# An antibody Fv against a Pasteurellaceae helicase

How do you grip a surface where greasy side chains lie among charged ones? Covering the hydrophobic groups pays, but stripping water from a charge is costly unless a partner replaces it. That was the problem posed by this site on a helicase from Pasteurellaceae. Every structure and binding outcome here came from computation rather than experiment.

The target sequence: MQVEFLEDHFQNISHQFAYFKVGKIDYIIDFSNDIDLLTNLTDNQEILSLINGKQTYTIKFAVKEYYESTQADIELYAAPKGQKFSRNLIKELKEQLESLLYYHYLQYQPECYFFIAERPSLVRMYQKMCDNRHPILNEFQAITKLGHNQDCFIVKTPRYGAR

The starting Fv: VH: QVQLVQSGAEVKKPGASVKVSCKGSGYTIIISFIHWVRQAPGQRLEWIGEIAVRSGTAKYNQKFKGRVTLTVDISASTAYMELSSLRSEDTAVYYCARQLPFSFIDIWGQGTLVTVSS VL: DVVMTQSPLSLPVTPGEPASISCRSSQSLDSRWSLSRLNWYLQKPGQSPQLLIYGAAVRASGVPDRFSGSGSGTDFTLKISRVEAEDVGVYYCMQHLKAPFTFGQGTKVEIK

In silico complex, binder last:
Amino acid sequence: MQVEFLEDHFQNISHQFAYFKVGKIDYIIDFSNDIDLLTNLTDNQEILSLINGKQTYTIKFAVKEYYESTQADIELYAAPKGQKFSRNLIKELKEQLESLLYYHYLQYQPECYFFIAERPSLVRMYQKMCDNRHPILNEFQAITKLGHNQDCFIVKTPRYGAR
Amino acid sequence: QVQLVQSGAEVKKPGASVKVSCKGSGYTIIISFIHWVRQAPGQRLEWIGEIAVRSGTAKYNQKFKGRVTLTVDISASTAYMELSSLRSEDTAVYYCARQLPFSFIDIWGQGTLVTVSS
Amino acid sequence: DVVMTQSPLSLPVTPGEPASISCRSSQSLDSRWSLSRLNWYLQKPGQSPQLLIYGAAVRASGVPDRFSGSGSGTDFTLKISRVEAEDVGVYYCMQHLKAPFTFGQGTKVEIK
Repeated sequence: MQVEFLEDHFQNISHQFAYFKVGKIDYIIDFSNDIDLLTNLTDNQEILSLINGKQTYTIKFAVKEYYESTQADIELYAAPKGQKFSRNLIKELKEQLESLLYYHYLQYQPECYFFIAERPSLVRMYQKMCDNRHPILNEFQAITKLGHNQDCFIVKTPRYGAR
Repeated sequence: QVQLVQSGAEVKKPGASVKVSCKGSGYTIIISFIHWVRQAPGQRLEWIGEIAVRSGTAKYNQKFKGRVTLTVDISASTAYMELSSLRSEDTAVYYCARQLPFSFIDIWGQGTLVTVSS
Repeated sequence: DVVMTQSPLSLPVTPGEPASISCRSSQSLDSRWSLSRLNWYLQKPGQSPQLLIYGAAVRASGVPDRFSGSGSGTDFTLKISRVEAEDVGVYYCMQHLKAPFTFGQGTKVEIK
């Protein structure tokens, strides 16, 4: 099954957006190739070296309702209120994110993905996802615990190189 | 080409209403917010409010509370700002501008001059 | 409301010389999880505003590298390393952290 992304392209910057649901909570995900934004999100030389000269997308996702509020009033990346995450719901969230990354790769073929965990629970979730990847991502390589706060993640795709 | 094209200049009397349109093209408007900003002669830019196009949820600068209504017609790819009970100090150029998710206000319409005179 | 204060309000420059514009906010514009919520816009004569810098320091696509932004917290600076004739207009800082979103007074840059 393919995912149909909503696209924007302005000047040299592209975005691909998708909506998805886990339990009763709606989410939005964004893939952006804005390299100037990416290089301003970190001054870490290890990260900058890994993405240098590579086609890179930054991944962000949030609860749709919080994204639709102005950023001034609600923490954009907060965990959803009103839904307890059971083991099955956490698994569903992980599988949705992995599927979205995989289908994005099939369509846009970048060399790597970059993302920052916006809260401590996301650091733990992203680490577990990298440690126990779904088989569809077997040929991808995760680099974790990057950055001063160990909250940055890189996923090298099969296109990253001979490694 | 991503564009926001606004309706033409308006001349109104005090107490009337004005409705300015903002048509988006070259992108999927439903994903975005549309902001409204005005600039009175010789004054700074002033934020009026925003509307999330997909849900139709609007937020307003309290300065305009009760006088401004933001709406969107998704099928026409057009956002609207209606300002009622006009006063002479509402004379300004009115801009629409877009914001994508996780991003910043990047594209502005050409502006619509609204003149309120007695 | 967050008050944005620019300095100077008028900036005559000789072409080829640098220019620097200060913007101060009444509250910190730092975001817990992302870049400072401070943008710079240029409004050329007779035109709508155009985005120059977002997140305090990130140049928008197509903006020449003679433009640079810096700062955090409450103090921000836009610099033009060598002013060109097409750089004339009014420069505005804008905070995008807390509604109502607010702009500075503007700095008019003109060739002397």

Numbering ran sequentially along each chain, with VH and VL marking the binder's heavy and light domains. Each variant was made from the best design so far, the baseline, and judged against it.

## The VH loops

The binder bearing VH Pro101 to Leu was predicted to stick to the target far worse than the baseline, and was dropped. In CDR-H3, the proline had nestled against target Phe17, Ile28 and Tyr67. The leucine variant could not be placed reliably, so we can only infer that the compact, rigid ring helped shape the loop.

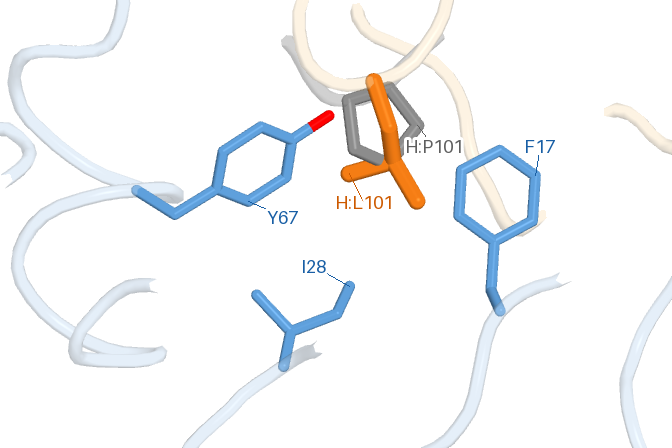
VH Pro101 to Leu, with the old side chain gray, the new one orange, and target Phe17, Ile28 and Tyr67 blue. Here and below, any dashes link polar atoms that lie close in one sampled model; the text counts only contacts that most of the models share.

In silico, the VH Ser55 to Leu variant's affinity declined relative to the baseline. This CDR-H2 serine had only grazed target Glu68, whereas leucine lay against it. A greasy group beside a carboxylate may have been a poor bargain, and serine stayed.

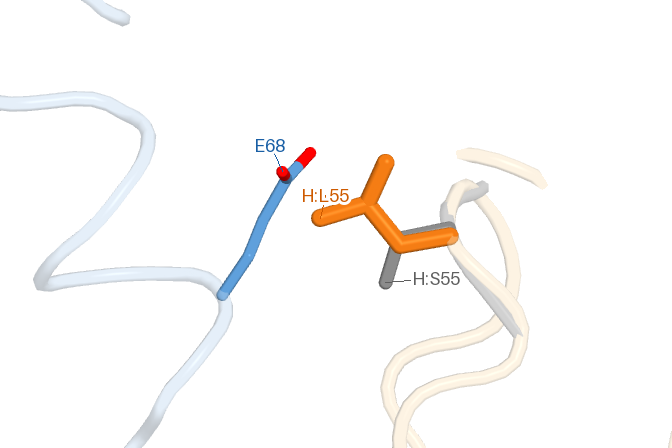
VH Ser55 to Leu beside target Glu68.

## CDR-L1 and its surroundings

With VL Ser34 changed to Asp, the binder was expected to bind far more readily. Serine had lacked a steady partner, while aspartate formed a salt bridge with target Lys60. That charge pair probably drove the gain, although VH also shifted, gaining contacts with target Asp8 and His9. This became the baseline.

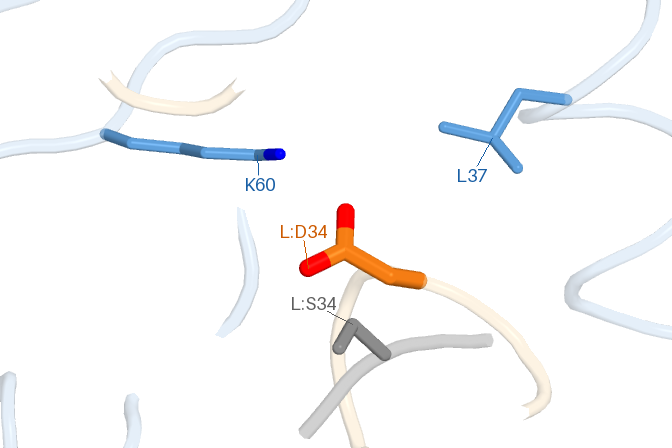
VL Ser34 to Asp near target Leu37 and Lys60, with the old binder laid onto the new pose.

Next to that baseline, the variant combining VH Thr28 to Ser with VL Arg32 to Tyr, Trp33 to Gln and Asp34 to Ile was computed to bind far worse. Salt bridges to target Lys60 and Asp151 vanished, along with a hydrogen bond to target Asp8 and most of the tryptophan's broad packing. Any of these losses could have mattered, and all four replacements were discarded.

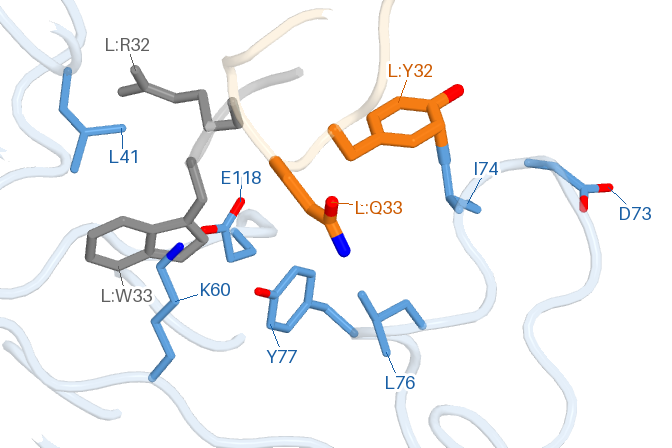
VL Trp33 to Gln and Arg32 to Tyr among target Lys60, Asp73, Ile74, Tyr77 and Glu118.

The binder was then changed by VL Trp33 to Gln and Leu35 to Gly, and predicted binding was enhanced. Glutamine kept a hydrogen bond to target Glu118 and added a backbone one with target Lys60. Glycine surrendered leucine's packing along the target helix around Leu37, but VH Phe104 now reached that residue, and VL Asp34 hydrogen-bonded to target Tyr77. Perhaps the slimmer loop settled better. Both replacements were carried forward.

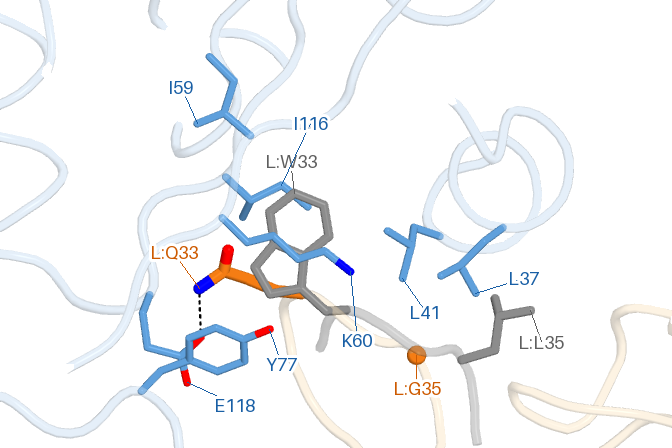
VL Trp33 to Gln and Leu35 to Gly with target Leu37, Leu41, Lys60, Tyr77 and Glu118.

## Around target Tyr67 and Glu68

The binder bearing VH Ala52 to Lys was predicted to stick about as well as the baseline. Either CDR-H2 side chain rested on target Glu68. Lysine formed no salt bridge, and VH Ser55 lost its hydrogen bond to that glutamate. The baseline stood.

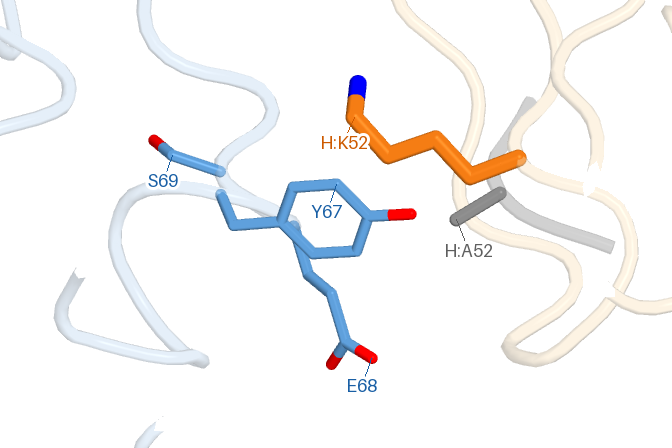
VH Ala52 to Lys near target Tyr67, Glu68 and Ser69.

For the variant combining VH Phe33 to Ser, Ala52 to Lys and Ser103 to Thr with VL His96 to Asp, computed affinity improved. Serine gave up phenylalanine's contact with target Tyr67, and lysine now lay against that tyrosine and hydrogen-bonded to its backbone, possibly using the vacated space. VH Thr103 reached target His15 as well as Phe10, while VL position 96 had no steady partner before or after. No single replacement could claim the credit, and all four entered the baseline.

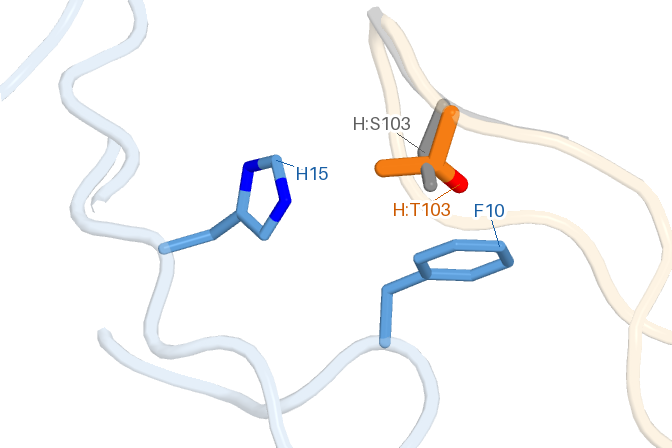
VH Ser103 to Thr beside target Phe10 and His15.

Given VH Thr28 to Asn and Lys52 to Ala, plus VL Arg32 to Leu and Gln33 to Trp, the binder was expected to bind less readily. Tryptophan spread over more surface, but hydrogen bonds to the target backbone at Glu7, Tyr67, Glu68 and Ile116 disappeared, as did the salt bridge to target Asp151. Extra packing apparently did not repay those losses, and the set was dropped.

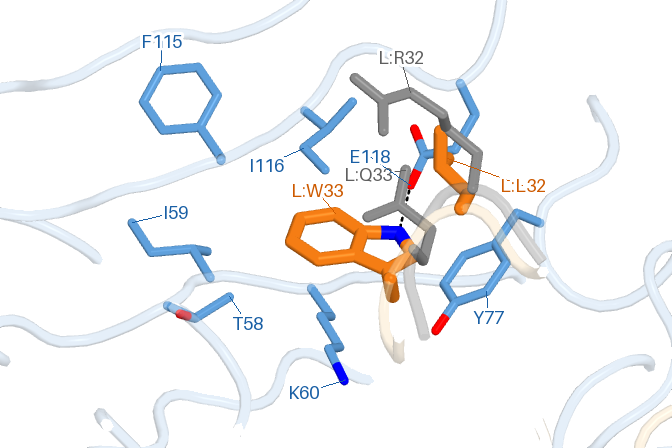
VL Gln33 to Trp and Arg32 to Leu among target Lys60, Tyr77, Ile116 and Glu118.

## The target's N-terminal strands and loop

Next to the baseline, the VL Ser61 to Gly variant bound about equally well in the model and was not kept. This CDR-L2 position retained its backbone hydrogen bond to target Gln11, and VL Ala60 took over the packing, suggesting that the serine side chain was dispensable.

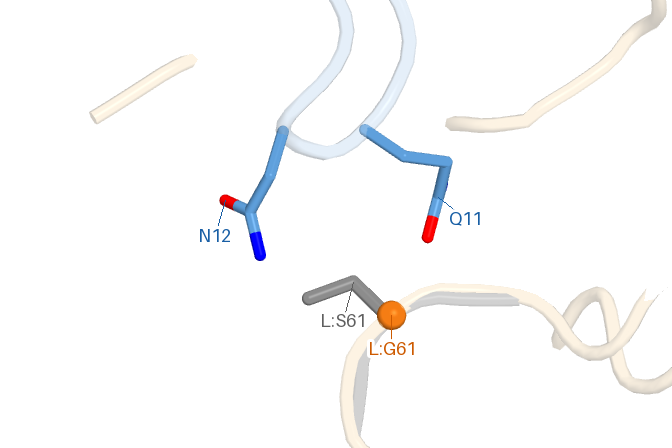
VL Ser61 to Gly beside target Gln11 and Asn12.

Changing VH Ile31 to Met and VL Ser61 to Gln had no net effect on predicted binding. In CDR-H1, methionine kept target Phe17 and Tyr19 and added Leu6, while glutamine gained packing and a hydrogen bond at target Asn12. The contacts did not explain why these additions brought nothing, and the baseline remained.

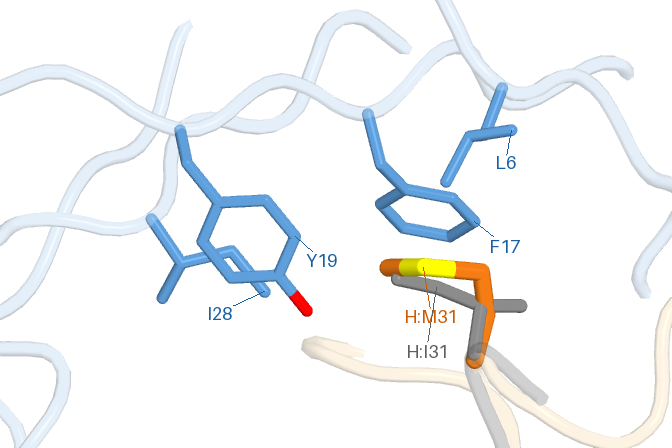
VH Ile31 to Met with target Leu6, Phe17, Tyr19 and Ile28.

## CDR-H3 and neighbouring loops

The binder bearing VH Phe102 to Leu and Phe104 to Val, with VL Asp34 to Val and Gly55 to Ile, was predicted to stick far worse and was discarded. The smaller CDR-H3 residues lost touch with target Asp30, Phe61, Ala62 and Leu37, although VL Ile55 now met that leucine. VL Val34 still lay against target Lys60 but could not answer its charge. Lost aromatic packing and the broken salt bridge were both plausible causes.

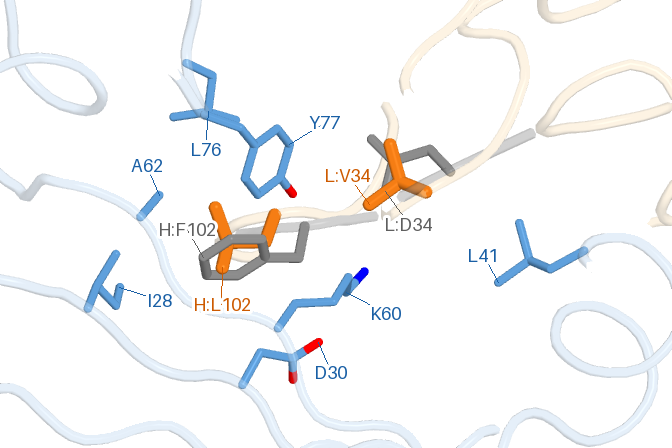
VH Phe102 to Leu and VL Asp34 to Val among target Ile28, Asp30, Lys60, Ala62 and Tyr77.

In silico, the VH Ile31 to Leu variant's affinity was on par with the baseline. Leucine held on to target Phe17 and exchanged Tyr19 for Leu6, seemingly an even hydrophobic trade. Isoleucine stayed.

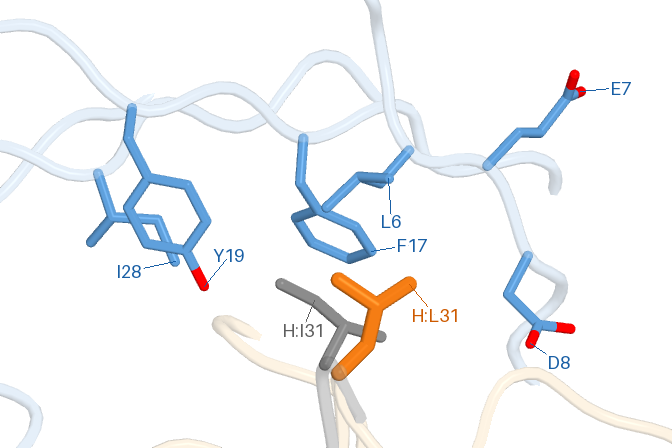
VH Ile31 to Leu near target Leu6, Phe17 and Tyr19.

With VH Phe104 to Trp and VL Arg32 to Ala, the binder was expected to bind much as before. Tryptophan covered target Phe10 and Leu37, just as phenylalanine had. Alanine forfeited the salt bridge to target Asp151, suggesting that this pair mattered little, unless the larger ring compensated. Neither replacement was kept.

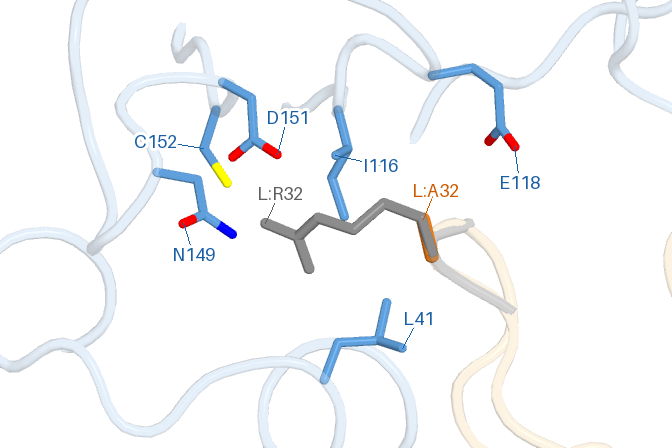
VL Arg32 to Ala near target Leu41, Ile116, Glu118 and Asp151.

## The VL side of the interface

Next to the baseline, the variant with VH Ile31 to Thr and Thr57 to Ile, plus VL Arg32 to Met and Tyr54 to Trp, was modelled to bind worse. The VH replacements lost packing against target Phe17 and Tyr19 and a hydrogen bond to the backbone of target Glu68. In VL, methionine gave up the salt bridge to target Asp151, and the framework tyrosine's hydrogen bond to target Asp34 disappeared. The cost may have been shared, and the baseline held.

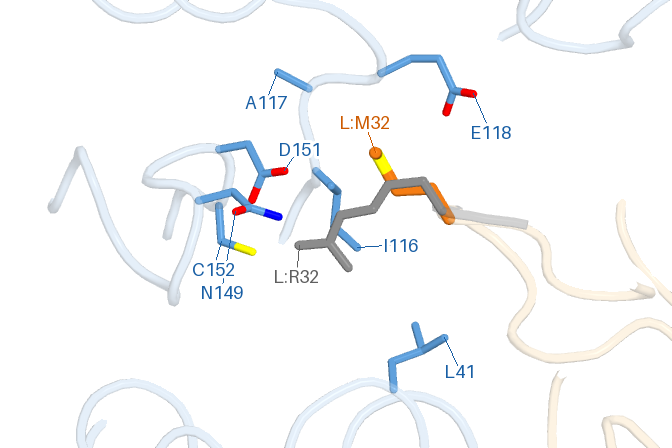
VL Arg32 to Met with target Ile116, Glu118 and Asp151.

The binder was changed by VL Gln33 to Tyr, Tyr54 to Phe, Gly55 to Lys and Val58 to Ile, and predicted binding was impaired. Lysine gained a salt bridge with target Asp34, but phenylalanine lacked the hydroxyl to hydrogen-bond there. Isoleucine lost target Leu37 and Asn40, and beside the new tyrosine, VL Asp34 let go of target Tyr77. The new charge pair apparently could not offset this, so the set was dropped.

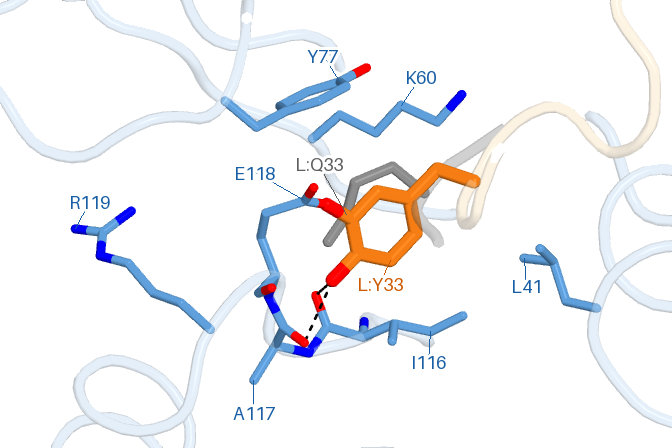
VL Gln33 to Tyr among target Lys60, Tyr77, Ile116 and Glu118.

The binder bearing VH Phe104 to Tyr and VL Arg32 to Ile was predicted to stick about as well as the baseline, which stayed. Tyrosine kept target Phe10 but lost Leu37, and isoleucine leaned on target Ile116 and Glu118. Again, the salt bridge to target Asp151 seemed expendable.

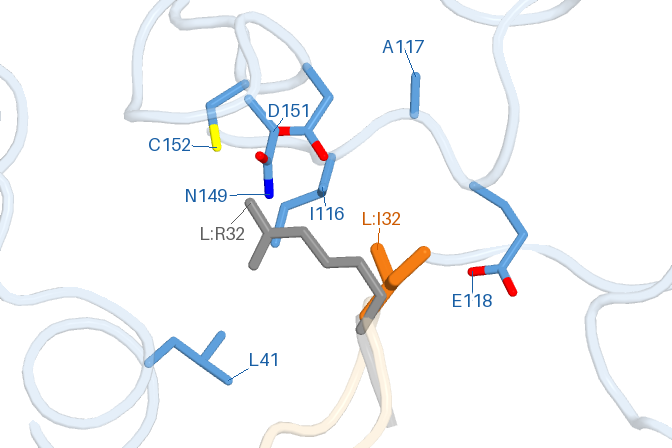
VL Arg32 to Ile beside target Ile116, Glu118 and Asp151.

For the variant with VH Arg98 to Lys and VL Gly55 to Leu, computed affinity declined, and neither was retained. Lysine lost arginine's hydrogen bond to the backbone of target His9. Leucine reached target Leu37 and Asn40, but VL Val58 and Tyr54 each lost packing nearby, perhaps because the added bulk crowded them.

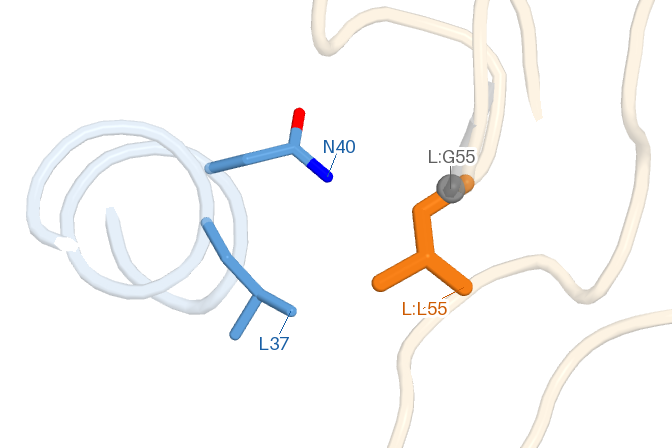
VL Gly55 to Leu beside target Leu37 and Asn40.

## The whole interface

The best design was the baseline established by the seventh variant, predicted to bind far better than the start. It carried VH Phe33 to Ser, Ala52 to Lys and Ser103 to Thr, with VL Trp33 to Gln, Ser34 to Asp, Leu35 to Gly and His96 to Asp.

Its sequence: VH: QVQLVQSGAEVKKPGASVKVSCKGSGYTIIISSIHWVRQAPGQRLEWIGEIKVRSGTAKYNQKFKGRVTLTVDISASTAYMELSSLRSEDTAVYYCARQLPFTFIDIWGQGTLVTVSS VL: DVVMTQSPLSLPVTPGEPASISCRSSQSLDSRQDGSRLNWYLQKPGQSPQLLIYGAAVRASGVPDRFSGSGSGTDFTLKISRVEAEDVGVYYCMQDLKAPFTFGQGTKVEIK

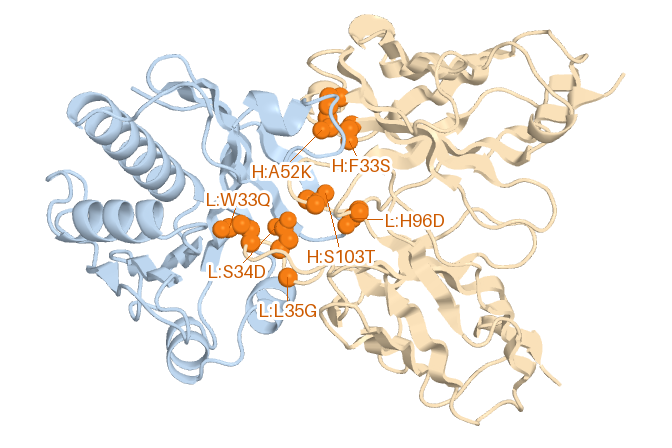
The whole complex, with the target pale blue, the binder pale orange and side chains that differ from the start as orange spheres.

So what did this target want? The predictions favored a hydrophobic CDR-H3 centre, with proline at VH 101, phenylalanine at VH 102 among target Ile28, Phe61 and Tyr77, and an aromatic ring at VH 104 against target Phe10. Beside it they favored aspartate at VL 34 facing target Lys60, the clearest gain from a single replacement.

Around that centre, mostly on the evidence of grouped replacements, they favored hydrogen-bonding side chains at VH Thr28, Lys52, Thr57 and Arg98 and at VL Gln33 and Tyr54, with glycine at VL 35. VH 31 accepted several hydrophobic residues, and VL 32 and 61 were permissive.

The predictions argued against leucine at VH 101 or 55. Every variant with a hydrophobic residue at VL 34 or added bulk at VL Gly55 also fared worse, though always alongside other replacements. Above all, they discouraged covering target Lys60 without supplying an opposite charge.